# A Helical Minibinder Against a Rhizobium MurR/RpiR Regulator

Target sequence: MDMIDIERSARPTTIKDLKGLVVSRTVVLPDQLKKVAQFAFERPEEMAFGTIKSISVSCGVAPQTVLRLAHAFGFNGFRDFKALFRAHLRNM

Starting binder: SEEEEEEEIEEYVDILYDIAMNGIKNGSLSSAASLIAKLMKAAGLSISVVERIAARFKKMYEGGNPEENKKIEKILKLLLKDFKKLQQ

Co-folded model of the target and the binder:
């Protein structure tokens, strides 16, 4: 059985990709997830160096909401989601 | 383990160095230094990380461009100042 290499959209790699998913309504965020997304777009350095706990405190949401945002954008977990912001800081 | 801890520190240093480089390229030395200092404090990094960032500039500094070298010296000086303030 061949694993078909379907040309699916690559996982988002930039903050611009993330914003595009929201603007195009490919990803629709409930209010609590929107709080975390706004924080992430405004403070990518805090996403890159923060923890689930520190980010959740900063956004005023439950820690699980931070993980739910990562999943909503198609990441397997917080570490992979965080890596996008670390790459952003390194590439400018 | 000590090896895992060292790898995490080096990853932080790489990111912080890139912020410093961007500050130099954009002429935003003070804001880059302030951001680096805040991130070091937030991540619990010691002042020895500044030495590691400085080491990343060694090749560029030895390349001899006087204008860039002045910017490297200034951003590192600002970083030390800002980080020491945050530790008070």

The target is a MurR/RpiR family transcriptional regulator from Rhizobium, possibly a single domain of it. The site comprises its helical residues Glu45, Glu46, Phe49, Arg86, Leu89, Arg90 and Asn91, with Gly50 and Met92 in loops. The 88-residue binder meets it with two helices. Helix 1 offers acidic side chains to the arginines and hydrophobic ones to Phe49, while helix 2 lies against Glu45 and Phe49.

All structures and effects on binding here are computed predictions, not measurements.

## Round 1: E11D

The binder's Glu11, on helix 1, forms a salt bridge with the target's Arg86. With E11D, predicted binding improves. The shorter aspartate pairs with the target's Arg90 instead, displacing the salt bridge from the binder's Asp18, while Tyr12 gains a hydrogen bond to the backbone of the target's Ala48. This rearrangement may account for the gain. The variant becomes the working design.

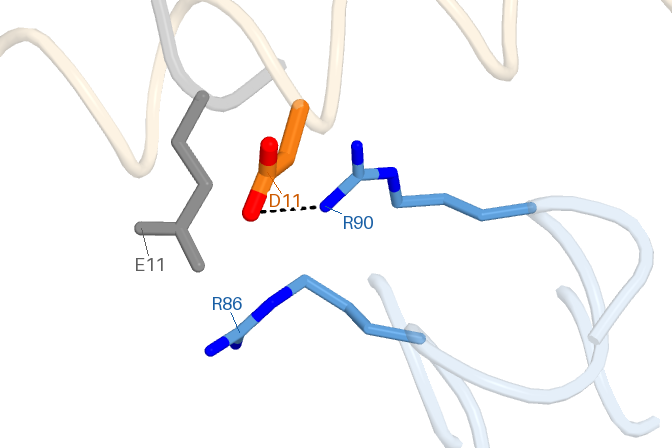
E11D near the target's Arg86 and Arg90, with the old side chain gray, the new one orange and target residues blue. The close-ups each come from a single predicted structure, whose polar contacts are dashed; the text goes by what most predictions agree on, which may be fewer bonds.

## Round 2: L39S

The binder's Leu39, on helix 2, rests against the target's Glu45 and Phe49. If L39S is made, binding is predicted to be far better. Serine touches only Phe49, and the pose shifts. The binder's Asp18 recovers Arg90 and Ile19 takes over from Ile15 against the target's Leu89, although the Tyr12 hydrogen bond disappears. A smaller side chain probably lets the helices settle more favorably. The mutation is kept.

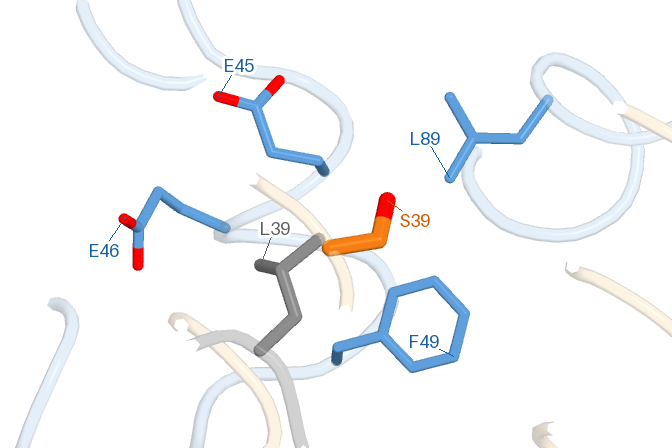
L39S with the target's Glu45, Glu46, Phe49 and Leu89.

## Round 3: D14S and D18E

On helix 1, Asp14 only grazes the target's Arg90, while Asp18 forms a salt bridge with it. In this binder, D14S with D18E leaves predicted binding essentially unaltered. Ser14 hydrogen-bonds to Arg90 and Glu18 preserves the bridge, so the arginine seems content with either acid. Neither mutation is kept.

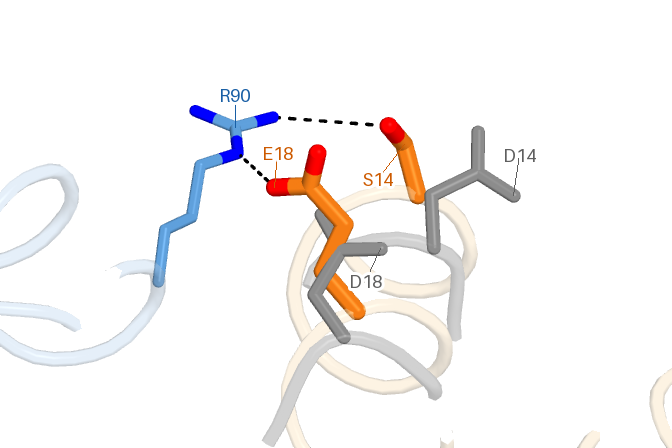
D18E and D14S beside the target's Arg90.

## Round 4: D14Y, I15M and S39W

The binder's Asp14 skims the target's Arg90, Ile15 nestles among Phe49, Arg86 and Arg90, and Ser39 touches Phe49. After D14Y, I15M and S39W, the binder is expected to hold on far more loosely than the working design. No reliable pose emerges. Tryptophan may crowd a position that favored a small residue, but the three effects cannot be separated.

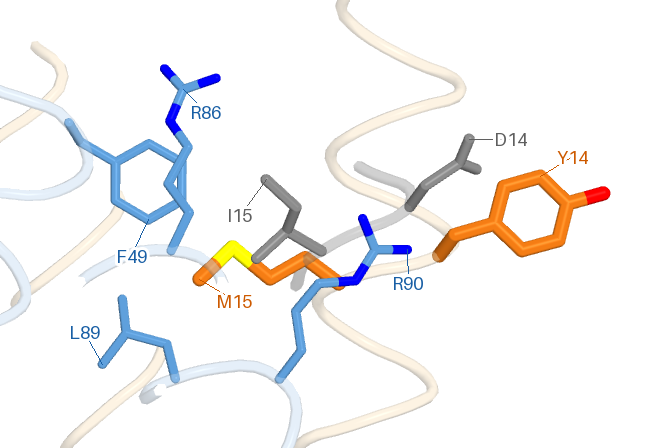
I15M and D14Y laid onto the earlier design's pose, with the target's Phe49, Arg86, Leu89 and Arg90.

## Round 5: K38R

Lys38, on helix 2, leans against the target's Glu45. With K38R introduced, predicted affinity falls sharply, and the binder cannot be placed with confidence. The charge is conserved, and no contacts are available to explain the loss. Lysine stays.

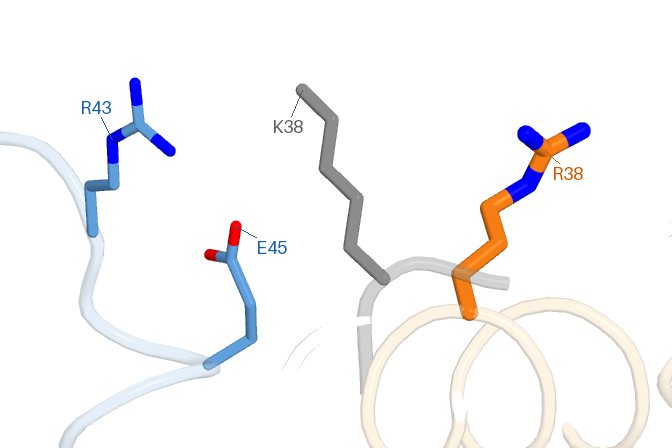
K38R with the target's Arg43 and Glu45.

## Round 6: D18E, L35D and A43D

The binder's Asp18 pairs with the target's Arg90. On helix 2, Leu35 contacts the target's Glu45, Leu89 and Met92, and Ala43 touches Phe49. The D18E, L35D and A43D variant is predicted to perform far worse than the working design, with no dependable pose. Since Glu18 was tolerated earlier, the likelier cause is placing carboxylates against nonpolar surface and near Glu45.

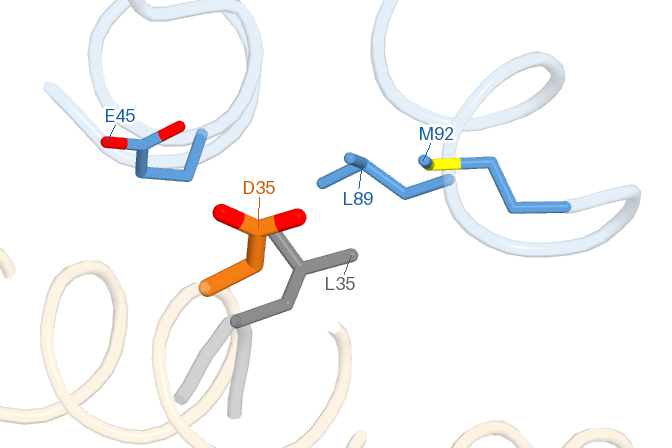
L35D laid onto the earlier design's pose, with the target's Glu45, Leu89 and Met92.

## Round 7: A42Y

Ala42, on helix 2, sits against the target's Glu46. With A42Y, modelled binding deteriorates greatly. Tyrosine still touches Glu46, but the binder's Lys38 loses Glu45. The ring may be too bulky for this stretch of helix to lie close, and alanine is retained.

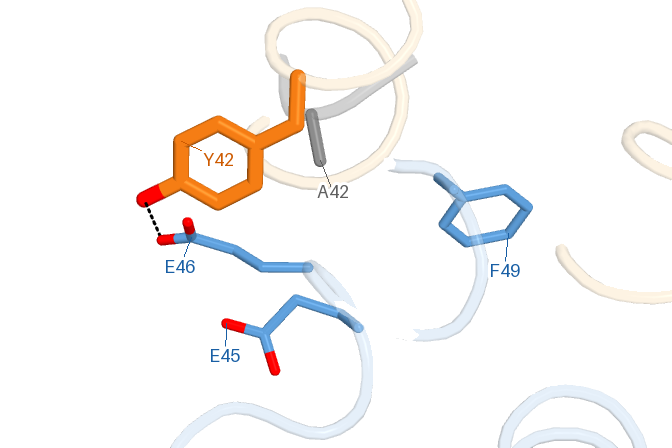
A42Y with the target's Glu45, Glu46 and Phe49.

## Round 8: N26Q

Asn26, on helix 1, hydrogen-bonds to the backbone of the target's Met92. If N26Q is made, binding is expected to be far poorer. Glutamine keeps the bond, while the binder's Leu35 loses touch with Met92. That small difference does not readily explain so large a drop. The mutation is discarded.

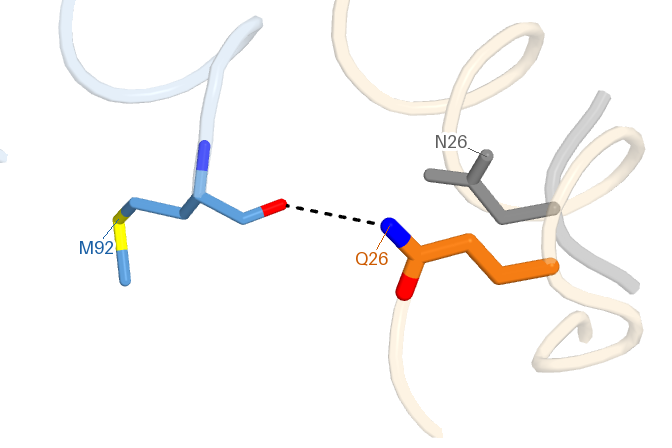
N26Q beside the target's Met92, with the old binder laid onto the new pose.

## Round 9: I15E, I19W and N22Y

Along helix 1, Ile15 contacts the target's Phe49, Arg86 and Arg90, Ile19 meets Leu89, and Asn22 touches Met92 and hydrogen-bonds to the Arg90 backbone. Together, I15E, I19W and N22Y greatly reduce predicted binding. The binder adopts another pose, with Glu15 paired to the target's Arg79 and neither aromatic residue in steady contact. A new salt bridge seems a poor exchange for the original packing.

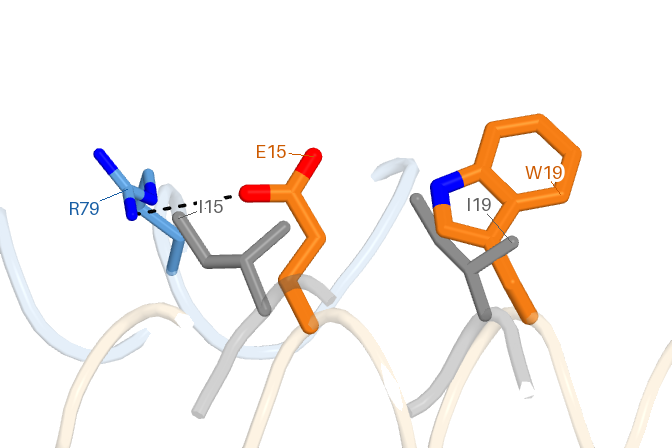
I15E and I19W with the target's Arg79, the old binder laid onto the new pose.

## Round 10: K38R and A42V

On helix 2, Lys38 touches the target's Glu45 and Ala42 touches Glu46. After K38R and A42V, the binder is predicted to hold on more tightly than the working design. Arg38 forms a salt bridge with Glu45, despite the like charge of the target's Arg43 nearby, and Val42 reaches Phe49 as well as Glu46. Given round 5, valine makes the difference when arginine is present, perhaps by steadying the helix against Phe49. Both are carried forward.

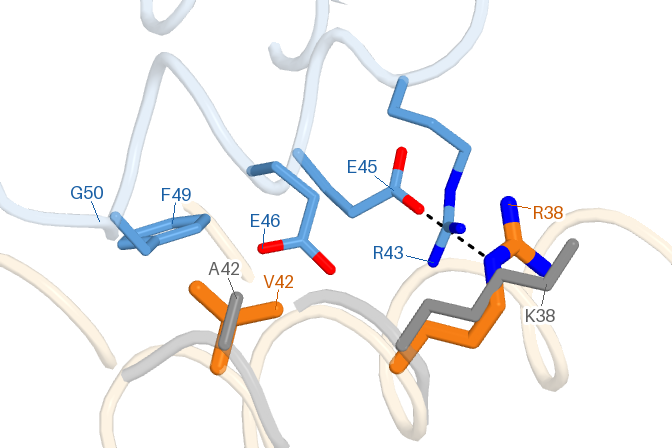
A42V and K38R with the target's Arg43, Glu45, Glu46, Phe49 and Gly50.

## Round 11: I15Q, N22W and V42Q

The binder's Ile15 and Val42 both contact the target's Phe49, while Asn22 engages Met92 and the Arg90 backbone. With I15Q, N22W and V42Q introduced, computed affinity drops steeply, and no convincing pose remains. Polar amides beside Phe49 plausibly weaken the hydrophobic core, though the bulky tryptophan may also contribute.

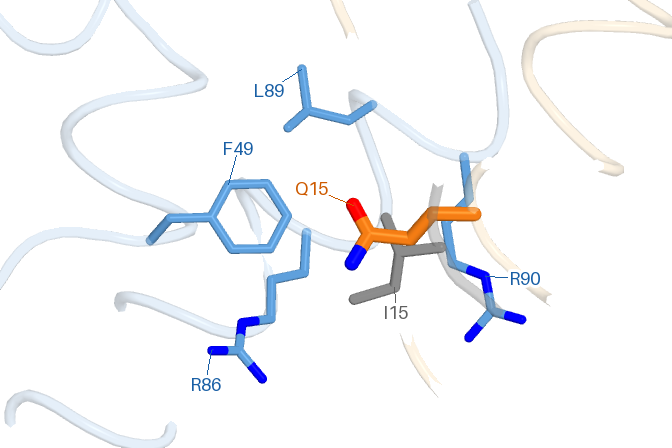
I15Q laid onto the earlier design's pose, with the target's Phe49, Arg86, Leu89 and Arg90.

## Round 12: E62D

Glu62 lies in a binder loop and has no steady contact with the target. The E62D variant is predicted to perform on par with the working design. Aspartate is equally uninvolved, which probably explains the result, and it is not adopted.

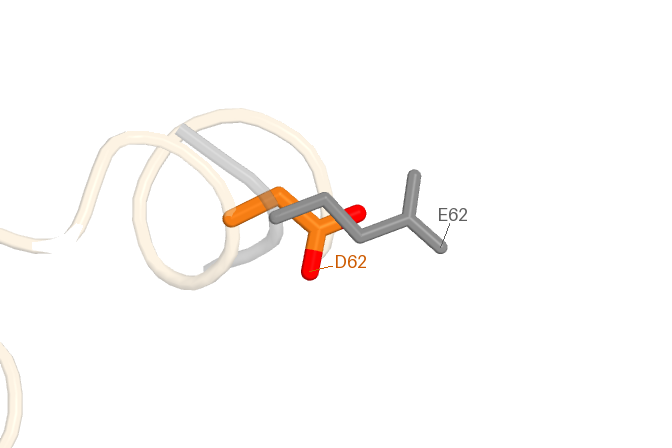
E62D, with no target residue close enough to be drawn.

## Round 13: L16P and N22R

On helix 1, Leu16 lies against the target's Phe49, and Asn22 engages Met92 and the Arg90 backbone. With L16P and N22R, predicted binding deteriorates severely. Pro16 makes no steady contact, although Arg22 touches the target's Asn91 and bonds to the Met92 backbone, and Ile15 regains Leu89. Proline is the likelier cause, since it gives up Phe49 and tends to distort helices.

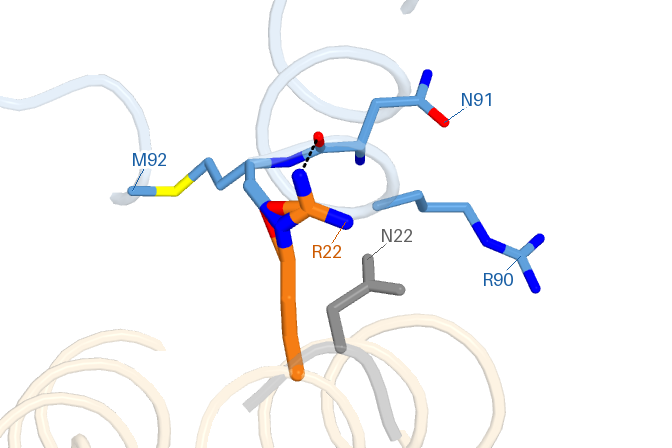
N22R with the target's Arg90, Asn91 and Met92.

## Round 14: D11E, Y12Q and N26K

By now the binder's Asp11 has no steady partner. Tyr12 contacts the target's Phe49 and Arg86, and Asn26 bonds to the Met92 backbone. If D11E, Y12Q and N26K are made, predicted binding is better. Glu11 restores the original Arg86 salt bridge, Gln12 stays on Phe49, and Lys26 packs against Met92 while keeping the hydrogen bond. Any of these could help, and all three are kept. The reversal of round 1 suggests that the preferred acid depends on its surroundings.

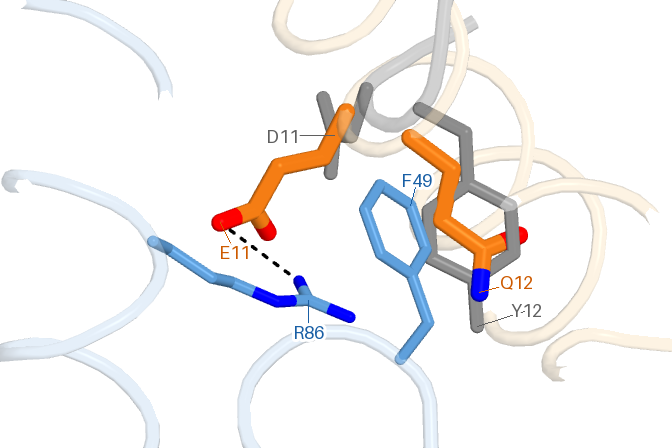
Y12Q and D11E with the target's Phe49 and Arg86.

## Round 15: D18E and V42K

The binder's Asp18 pairs with the target's Arg90, and Val42 contacts Glu46 and Phe49. In this binder, D18E with V42K sharply reduces predicted binding. The pose shifts, leaving neither new residue in steady contact. Glu18 was tolerated before, so suspicion falls on lysine, which might have paired with Glu46 but lacks valine's compact nonpolar shape.

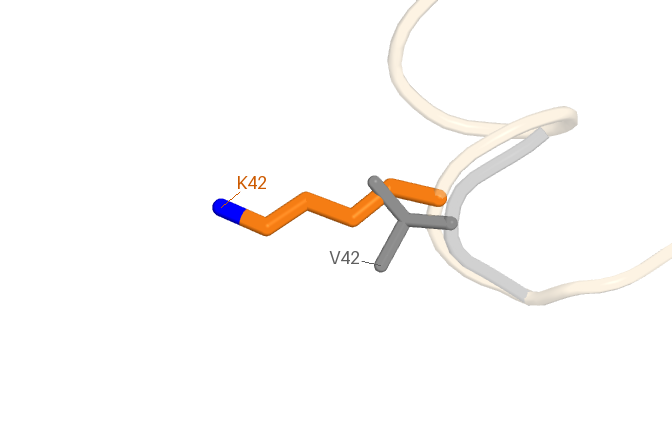
V42K, with the old binder laid onto the new pose and no target residue close enough to be drawn.

## Round 16: E11K and S39D

The binder's Glu11 pairs with the target's Arg86, and Ser39 touches Phe49. After E11K and S39D, the modelled hold is far looser than the working design's, and the pose is uncertain. Lysine would face a like charge, and aspartate would press a charge against an aromatic ring. Either could be responsible.

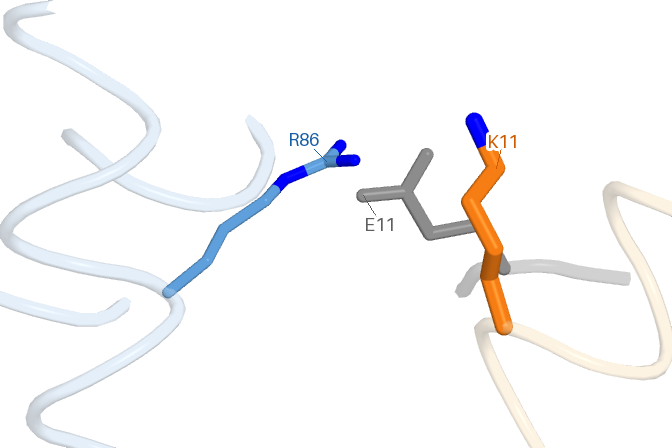
E11K laid onto the earlier design's pose, with the target's Arg86.

## Round 17: D14N

Asp14, on helix 1, just brushes the target's Arg90. With D14N introduced, predicted affinity holds steady. Asn14 has no lasting contact. Elsewhere the binder's Asn22 loses the target's Arg90 and Met92, and Leu35 loses Glu45, while Lys26 gains a bond to the Asn91 backbone. The charge at 14 appears dispensable, but the working design stays as it is.

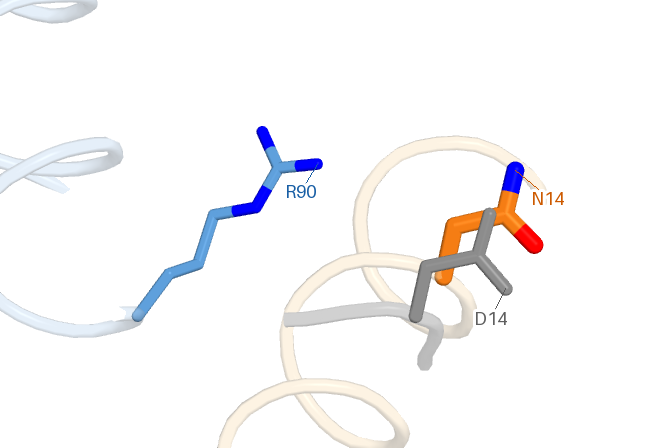
D14N beside the target's Arg90.

## Round 18: Q12N

Gln12, on helix 1, rests on the target's Phe49. The Q12N variant is expected to perform about as well as the working design. Asn12 keeps Phe49 and hydrogen-bonds to the target's Arg86, while the binder's Glu8 and Glu11 lose their salt bridges to it. These changes may offset each other. Glutamine is retained.

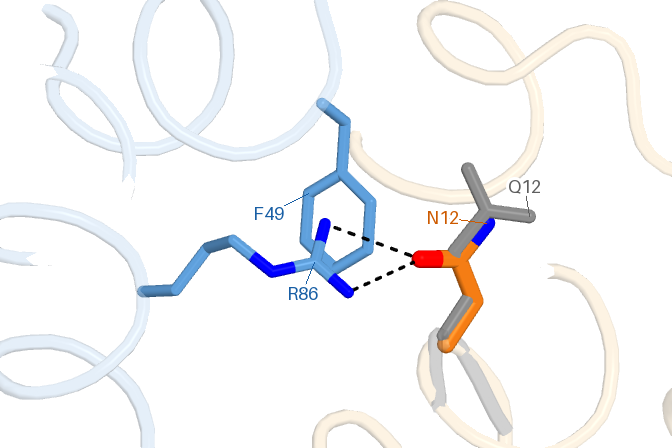
Q12N with the target's Phe49 and Arg86.

## Round 19: D18E, I19M and S39A

The binder's Asp18, Ile19 and Ser39 contact the target's Arg90, Leu89 and Phe49, respectively. With D18E, I19M and S39A, predicted binding holds steady. Each replacement keeps its partner, although the binder's Leu35 loses Leu89. Conserving charge, hydrophobicity and small size at the respective positions seems sufficient. None is adopted.

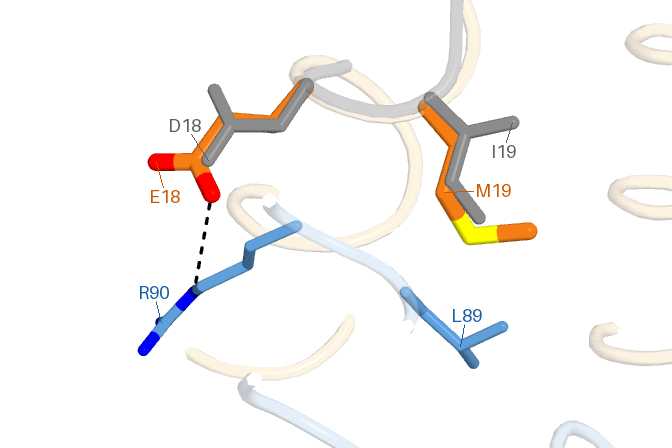
D18E and I19M with the target's Leu89 and Arg90.

## What the target wants

The best design is the one from round 14, with a confidently modelled interface and far better predicted binding than the start. It carries Y12Q, N26K, K38R, L39S and A42V, with Glu11 restored.

Final binder: SEEEEEEEIEEQVDILYDIAMNGIKKGSLSSAASLIARSMKVAGLSISVVERIAARFKKMYEGGNPEENKKIEKILKLLLKDFKKLQQ

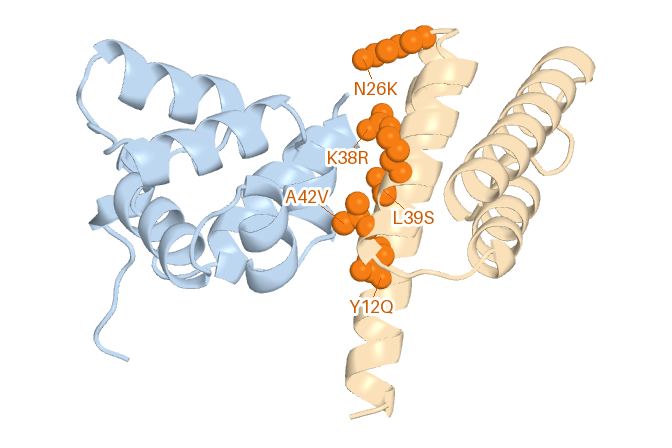
The final complex, with the target pale blue, the binder pale orange and side chains that differ from the start as orange spheres.

The predictions favor a close, largely nonpolar fit around the target's Phe49, supplied by the binder's Ile15, Leu16, Val42 and Ala43, with an amide accepted at 12. Position 39 does best small and uncharged, as serine or apparently alanine. Hydrophobic residues at 19 and 35 cover the target's Leu89.

Around this core, the favored binder places acids at 8 and 11 for the target's Arg86, and either acid at 18 for Arg90. Its Arg38 pairs with the target's Glu45, but is favored only alongside Val42. Its Asn22 and Lys26 hydrogen-bond to the target's backbone at Arg90 and Met92. Binder positions 14 and 62 tolerate modest changes.

The predictions disfavor tyrosine at 42 and glutamine at 26, each tested alone. On the weaker evidence of combined mutations, they also argue against charges in the nonpolar core, polar replacements for Ile15 or Val42, large aromatics at 19, 22 or 39, proline in helix 1, and a positive charge facing the target's Arg86.